Q: How does a nanobody grip a surface where charged side chains, hydrophobic groups and exposed backbone lie close together? That is the problem at this site on a HIT-like protein from Actinomycetes.

The target sequence is: MSDAGAAETLFERIIAGEIPAEVVYQDDATFAFRDINPQARVHVLVVPRKRYRNVGELAEADPELLSRVLVTARKVAEIEEISESGYRVVFNTDADAGQTVFHVHAHVLGGEQLGLFGKPQAGAR

The starting nanobody is: EVQLVESGGGVVQPGRSLRLSCAASGFTFSIFWMHWVRQAPGKGLEWIGNINIRGKANYNPSLKSLVTISRDDSTNTLYLQMNSLRAEDTAIYYCARNVVVRKNKIKTTPLSSWGKGTLVTVSS

A: It has to cover the oily parts while giving the polar groups partners. Every structure and binding outcome here is computed from a model of the interface, and none is measured. Numbering runs sequentially along each chain rather than by an antibody scheme. Mutations are always in the nanobody, and each trial is compared with the current lead, the best design so far.

Q: The first trial is Arg102Tyr, in CDR3. The arginine rests against target Arg34, putting two positive charges together. What happens?

A: Predicted binding is about the same, so the starting design stays. The tyrosine only grazes target Glu22 and Arg34, while binder Lys107 gains a salt bridge to target Glu80. Relief from repulsion may be offset by lost packing.

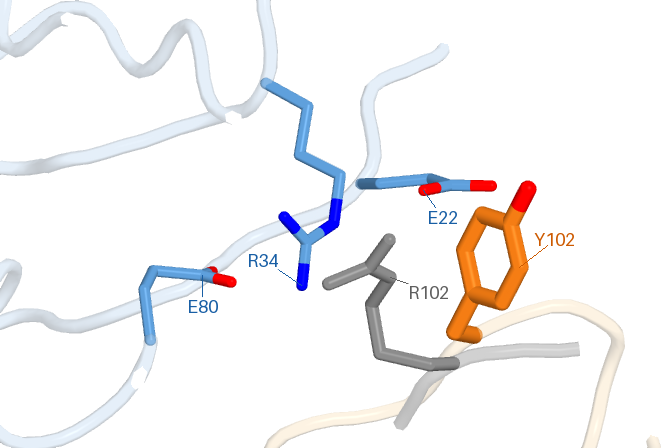
Arg102Tyr with target Glu22, Arg34 and Glu80, showing the old side chain in gray, the new one in orange and target residues in blue. Throughout, dashed lines are the polar contacts of just the one model drawn; a bond that most other predictions lack is treated as absent in the text.

Q: What about Arg54Tyr with Val100Ala? In CDR2, Arg54 touches target Ala16 and forms a salt bridge with Glu18, while Val100 in CDR3 meets target Ile79.

A: The pair is predicted to impair binding severely and is dropped. The variant has no reliable modeled placement, so its contacts are unknown. Losing a charge pair and shrinking a hydrophobic side chain could both contribute.

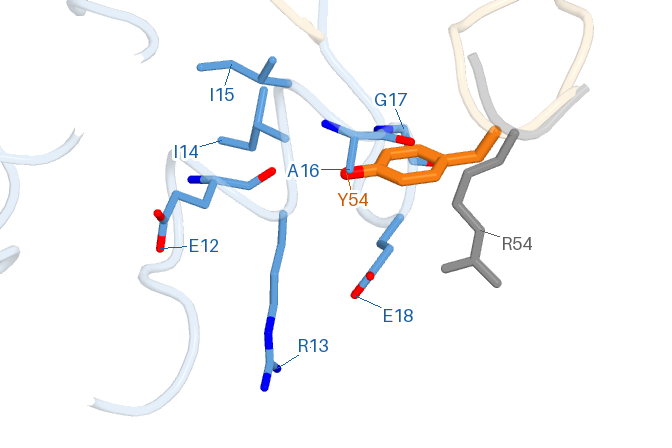
Arg54Tyr, with the variant laid onto the earlier design's pose beside target residues Glu12 through Glu18.

Q: Ile31 in CDR1 lies against target Arg49 and hydrogen-bonds to it through the binder's backbone. How does Ile31Tyr fare?

A: It is predicted to impair binding, so isoleucine remains. The backbone bond survives but the packing disappears, suggesting that the larger ring fits less well against the target's arginine.

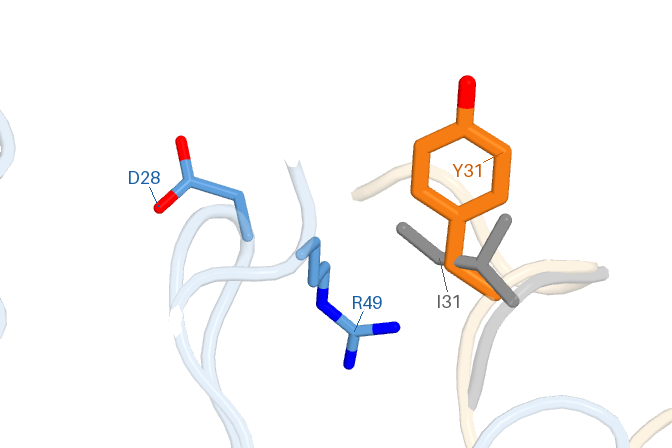
Ile31Tyr beside target Asp28 and Arg49.

Q: And Arg54His, replacing the arginine that contacts target Ala16 and pairs with Glu18?

A: The prediction is impaired binding, and Arg54 is kept. Histidine still touches target Ala16 and hydrogen-bonds to its backbone, but loses Glu18. A shorter, mostly neutral side chain probably cannot replace that salt bridge.

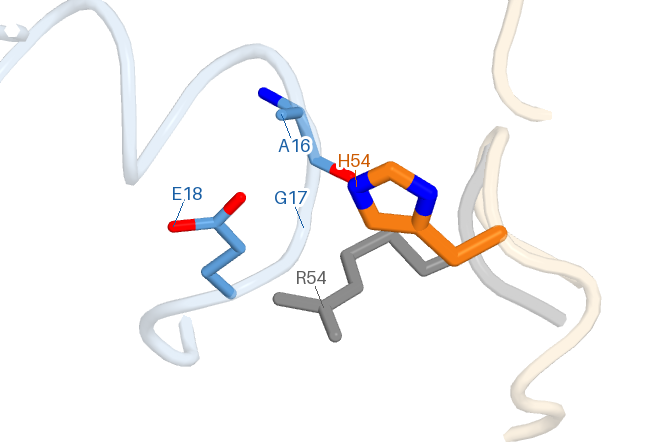
Arg54His with target Ala16, Gly17 and Glu18.

Q: At the start of CDR3, the backbone of Arg97 hydrogen-bonds to target Gln26. What does Arg97Thr do?

A: It leaves predicted binding essentially unchanged and is not adopted. Threonine also bonds to target Gln26. Binder Arg54 gains a salt bridge to target Glu8, and binder Lys107 and Thr109 reach target Ile79 as Val100 leaves it. These rearrangements appear to bring no net benefit.

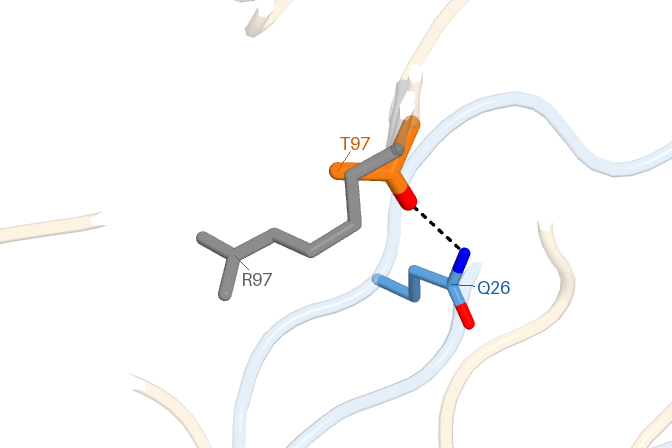
Arg97Thr next to target Gln26.

Q: Val99, also in CDR3, only brushes target Val23. What comes of Val99Leu?

A: Modeled binding holds level, so valine stays. Leucine makes the same marginal contact, and binder Val100 loses its packing against target Ile79. The extra carbon seems to find nothing useful to cover.

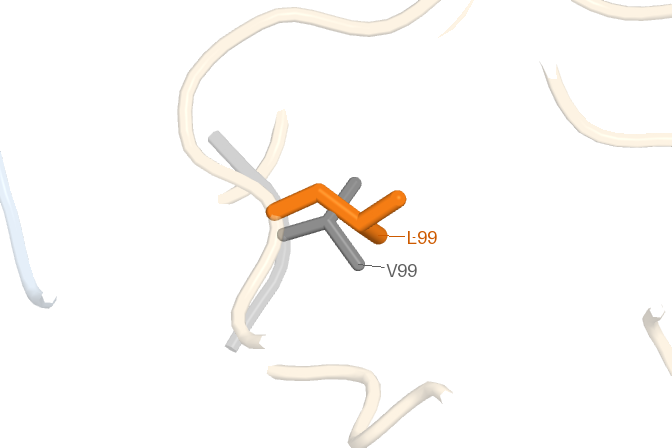
Val99Leu, with no target residue close enough to be drawn.

Q: Next, Val100His comes with Leu111Tyr, both in CDR3. Val100 touches target Ile79, while Leu111 has no consistent partner on the target. What is the result?

A: Together they are predicted to improve binding, and this design becomes the current lead. His100 touches target Ile79 and hydrogen-bonds to Arg34. Tyr111 settles against target Tyr25, Lys75, Glu78 and Ile79, with a hydrogen bond to Glu78.

Elsewhere, binder Asn98 packs against target Gln26, Thr109 meets target Ile79 and Lys107 pairs with target Glu81, while Arg97 loses its backbone bond. A ring spanning the target's strand and helix is a plausible source of the gain, but this trial cannot separate the two mutations.

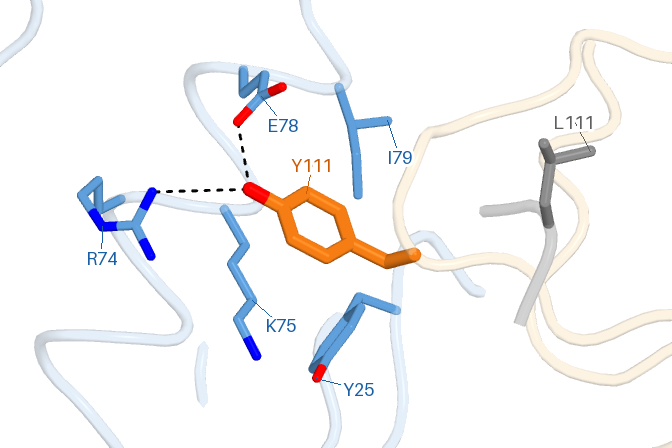
Leu111Tyr, with the old binder laid onto the new pose, near target Tyr25, Arg74, Lys75, Glu78 and Ile79.

Q: Back in CDR2, Asn52 touches target Gly17 and hydrogen-bonds to its backbone. What about Asn52Val?

A: Valine is predicted to improve binding and is carried forward. It gives up the hydrogen bond but stays against target Gly17, and binder Ile53 now reaches target Ile15. Burying an amide means stripping water from it, so a compact hydrophobic group may suit this spot better.

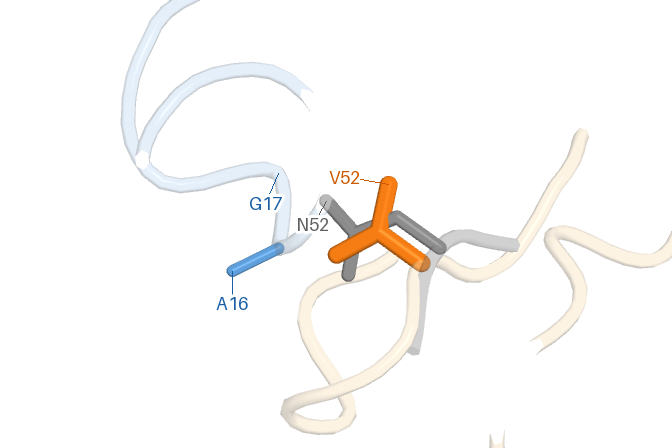
Asn52Val beside target Ala16 and Gly17.

Q: In the current lead, His100 hydrogen-bonds to target Arg34. How does His100Ile compare?

A: Binding is predicted to improve, so Ile100 joins the current lead. It lies against Val24 on a target strand, and binder Val52 gains contact with target Ala16, although Lys107 loses its salt bridge to target Glu81. Matching two branched hydrophobic side chains seems worth more here than the polar contacts surrendered.

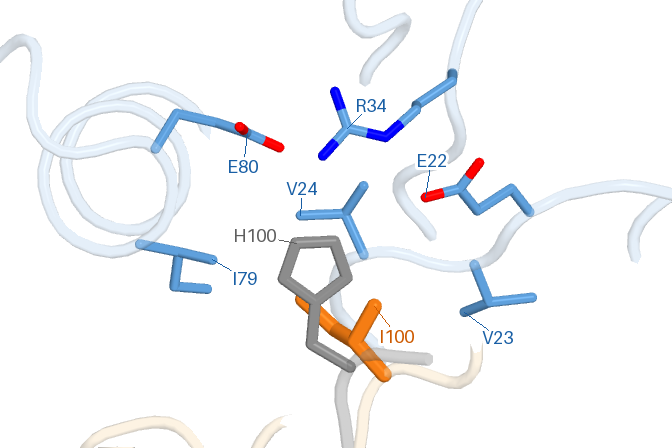
His100Ile among target Glu22, Val23, Val24, Arg34, Ile79 and Glu80.

Q: Ile53 in CDR2 sits against Ile15 and Ala16 on a target helix. What happens with Ile53Trp?

A: Little changes in predicted binding, and isoleucine is retained. Tryptophan covers the same residues. The backbones of binder Thr28 and Arg54 gain hydrogen bonds to target Asp28 and Ala16 respectively, while Val52 loses target Ala16. The added bulk appears tolerated but unneeded.

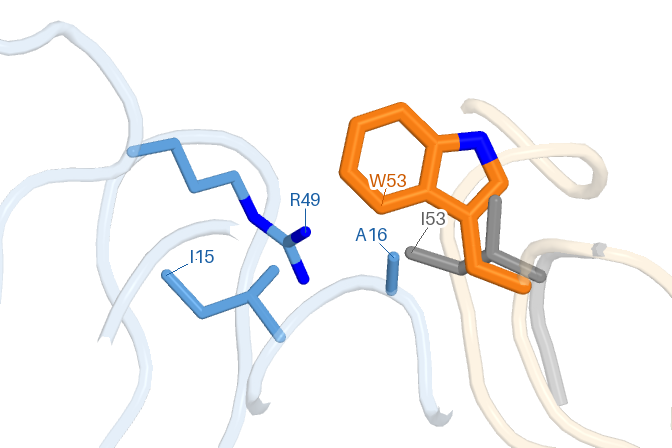
Ile53Trp with target Ile15, Ala16 and Arg49.

Q: Pro110 in CDR3 scarcely reaches target Glu78. What is the effect of Pro110Arg?

A: The prediction is roughly a tie, so proline stays. Arginine packs against target Glu78 and forms a salt bridge with it, and binder Trp33 gains packing against target Ile15. However, the new charge also lies near target Arg74, where repulsion may cancel the attraction.

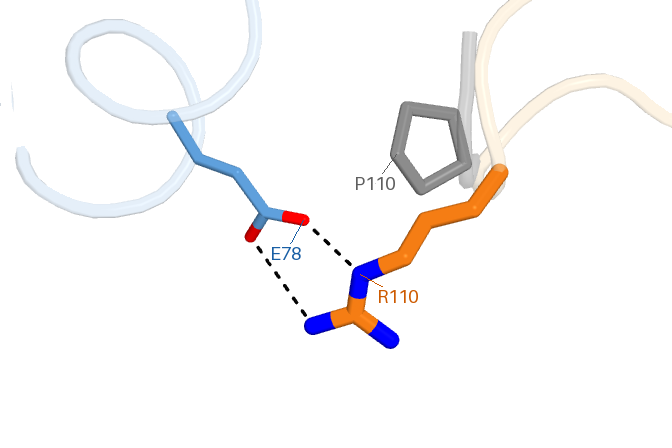
Pro110Arg next to target Glu78.

Q: Arg102 now rests on target Glu22, still close to Arg34. How does Arg102Tyr fare in the current lead?

A: Again it is neutral for predicted binding and is set aside. Tyrosine keeps the contact with target Glu22 and removes the pairing of like charges, which suggests that this repulsion costs little.

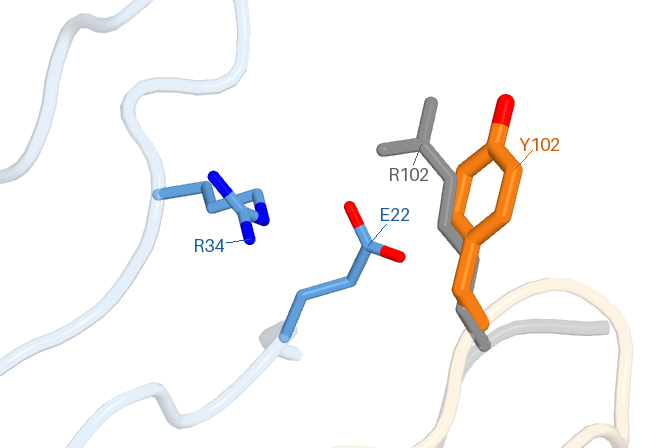
Arg102Tyr beside target Glu22 and Arg34.

Q: Consider Ile31Leu with Tyr111Lys. Ile31 now touches target Asp28 and Arg49, and Tyr111 covers target Tyr25, Lys75, Glu78 and Ile79. What follows?

A: This combination is predicted to impair binding greatly and is rejected. Leu31 keeps only the backbone bond to target Arg49, and Lys111 finds no lasting contact. Binder Asn98 and Thr109 lose packing, though Arg97 regains target Gln26 and Ile100 reaches target Ile79. Both mutated positions lose contacts, so either could be responsible.

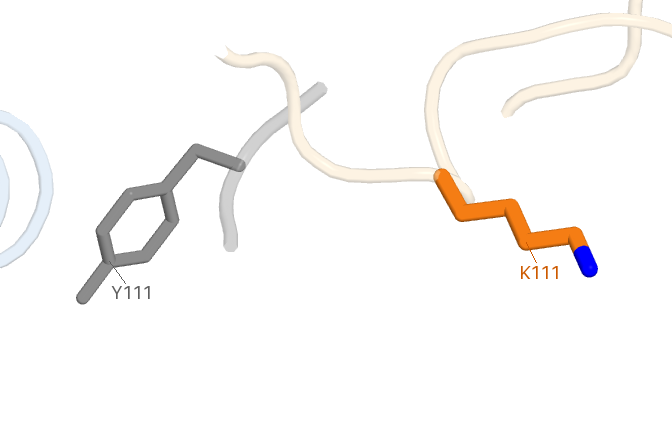
Tyr111Lys, with the old binder laid onto the new pose and no target residue close enough to be drawn.

Q: What about Tyr111Arg alone, replacing the ring that covers that patch and bonds to target Glu78?

A: Predicted binding falls sharply, so tyrosine stays. Arginine makes no stable contact despite the nearby glutamate. Binder Arg97 and Ile100 gain the same contacts as in the previous trial, while Asn98 and Arg102 lose packing. The patch probably needs a broad ring more than a complementary charge.

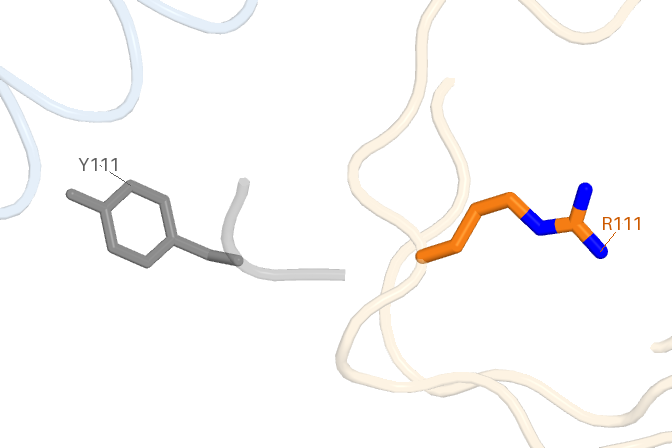
Tyr111Arg, with the old binder laid onto the new pose and no target residue near enough to show.

Q: And Tyr111Trp, at that same contact with target Tyr25, Lys75, Glu78 and Ile79?

A: Binding is expected to be about equal, and the current lead stands. Tryptophan covers the same residues without the hydrogen bond to target Glu78. That points to aromatic packing as the main contribution, with the hydroxyl dispensable.

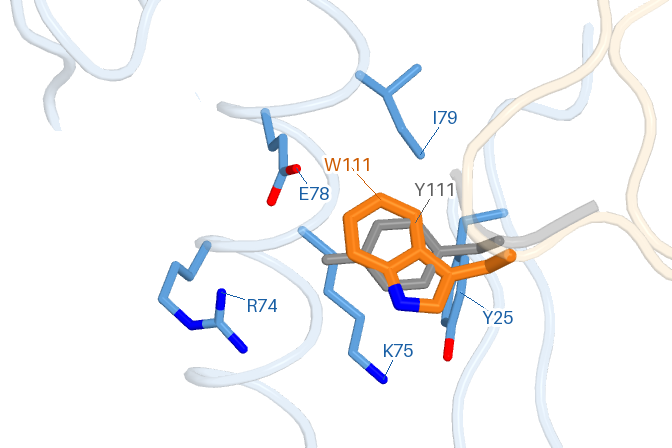
Tyr111Trp with target Tyr25, Arg74, Lys75, Glu78 and Ile79.

Q: Ile53Thr puts a smaller, polar residue where isoleucine touches target Ile15 and Ala16. How does it do?

A: No real difference in binding is predicted, so Ile53 remains. Threonine exchanges the packing for a hydrogen bond to the backbone of target Ala16, and binder Arg102 loses target Glu22. The position seems able to use either kind of contact.

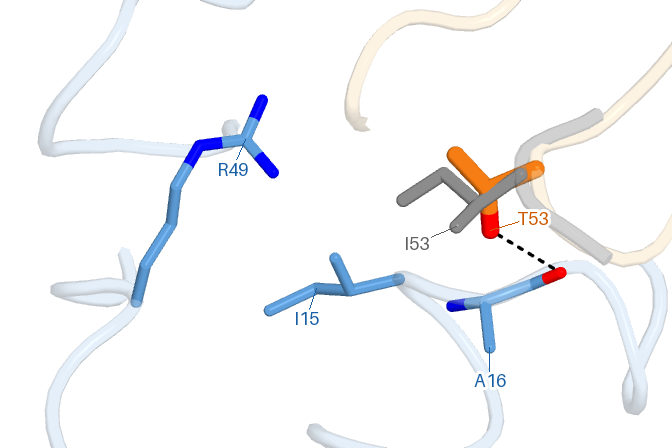
Ile53Thr near target Ile15, Ala16 and Arg49.

Q: What of Phe32Tyr with Arg102Ile? Phe32 in CDR1 lies along target Gln26, Asp27 and Asp28, while Arg102 touches target Glu22 near Arg34.

A: The pair leaves modeled binding about where it is, and neither is kept. Tyr32 preserves the packing and hydrogen-bonds to both the backbone and side chain of target Asp28. Binder Thr28 also bonds to that aspartate, and Trp33 packs against target Ile15, but Ile102 only skims target Arg34. The new bonds may merely replace bonds to water, or the mutations may offset each other.

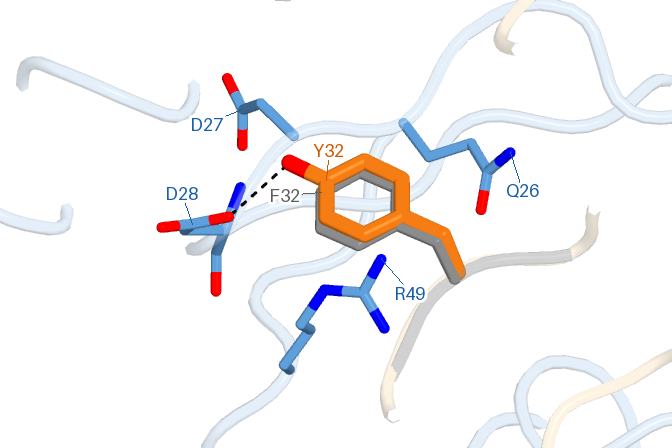
Phe32Tyr with target Gln26, Asp27, Asp28 and Arg49.

Q: How does Tyr111Lys behave by itself, replacing the ring against target Tyr25 and the neighboring helix while binder Ile31 stays?

A: It is predicted to impair binding severely and is discarded. Lys111 has no steady partner, and binder Asn98, Arg102 and Thr109 lose packing, despite contacts gained by Trp33, Arg97 and Ile100. This mutation therefore suffices for a large loss without Ile31Leu, probably because it leaves the patch uncovered.

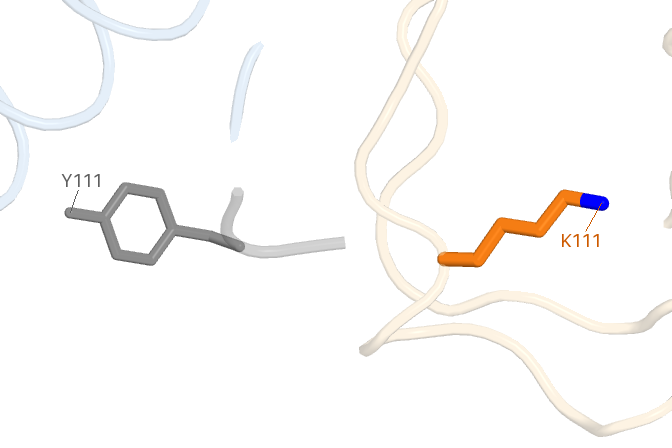
Tyr111Lys as a single mutation, with the old binder laid onto the new pose and no target residue close enough to be drawn.

Q: Which design is best overall?

A: The one carrying Asn52Val, Val100Ile by way of histidine, and Leu111Tyr. It is predicted to bind far better than the start, and its interface is modeled with confidence.

Its sequence is: EVQLVESGGGVVQPGRSLRLSCAASGFTFSIFWMHWVRQAPGKGLEWIGNIVIRGKANYNPSLKSLVTISRDDSTNTLYLQMNSLRAEDTAIYYCARNVIVRKNKIKTTPYSSWGKGTLVTVSS

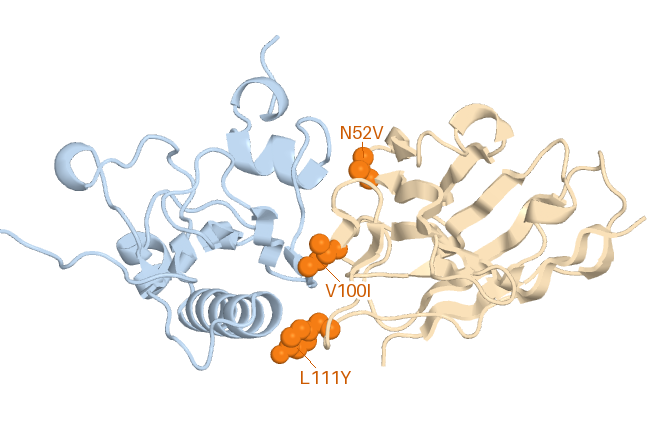
The whole final complex, with the target in pale blue, the binder in pale orange and the side chains that differ from the start as orange spheres.

Q: So what does this target want from a binder?

A: The predictions favor an aromatic ring, tyrosine or tryptophan, at binder position 111, covering target Tyr25, Lys75, Glu78 and Ile79. They favor branched hydrophobic side chains elsewhere: Val52 against target Ala16 and Gly17, Ile100 against target Val24, and Ile31 against target Arg49. Positive charge suits position 54, where arginine pairs with target Glu8 and Glu18.

Binder Trp33 and Asn98 supply packing and hydrogen bonds to the backbone of target Ile15 and Gln26 respectively, though no trial tests replacing them. A ring at binder position 32 lines target Gln26 through Asp28, while positions 53 and 102 accept varied chemistry.

The predictions argue against lysine or arginine at 111, tyrosine at 31, and giving up Arg54. Extra hydrogen bonds and salt bridges often leave predicted binding unchanged, so they favor close packing over adding polar contacts for their own sake.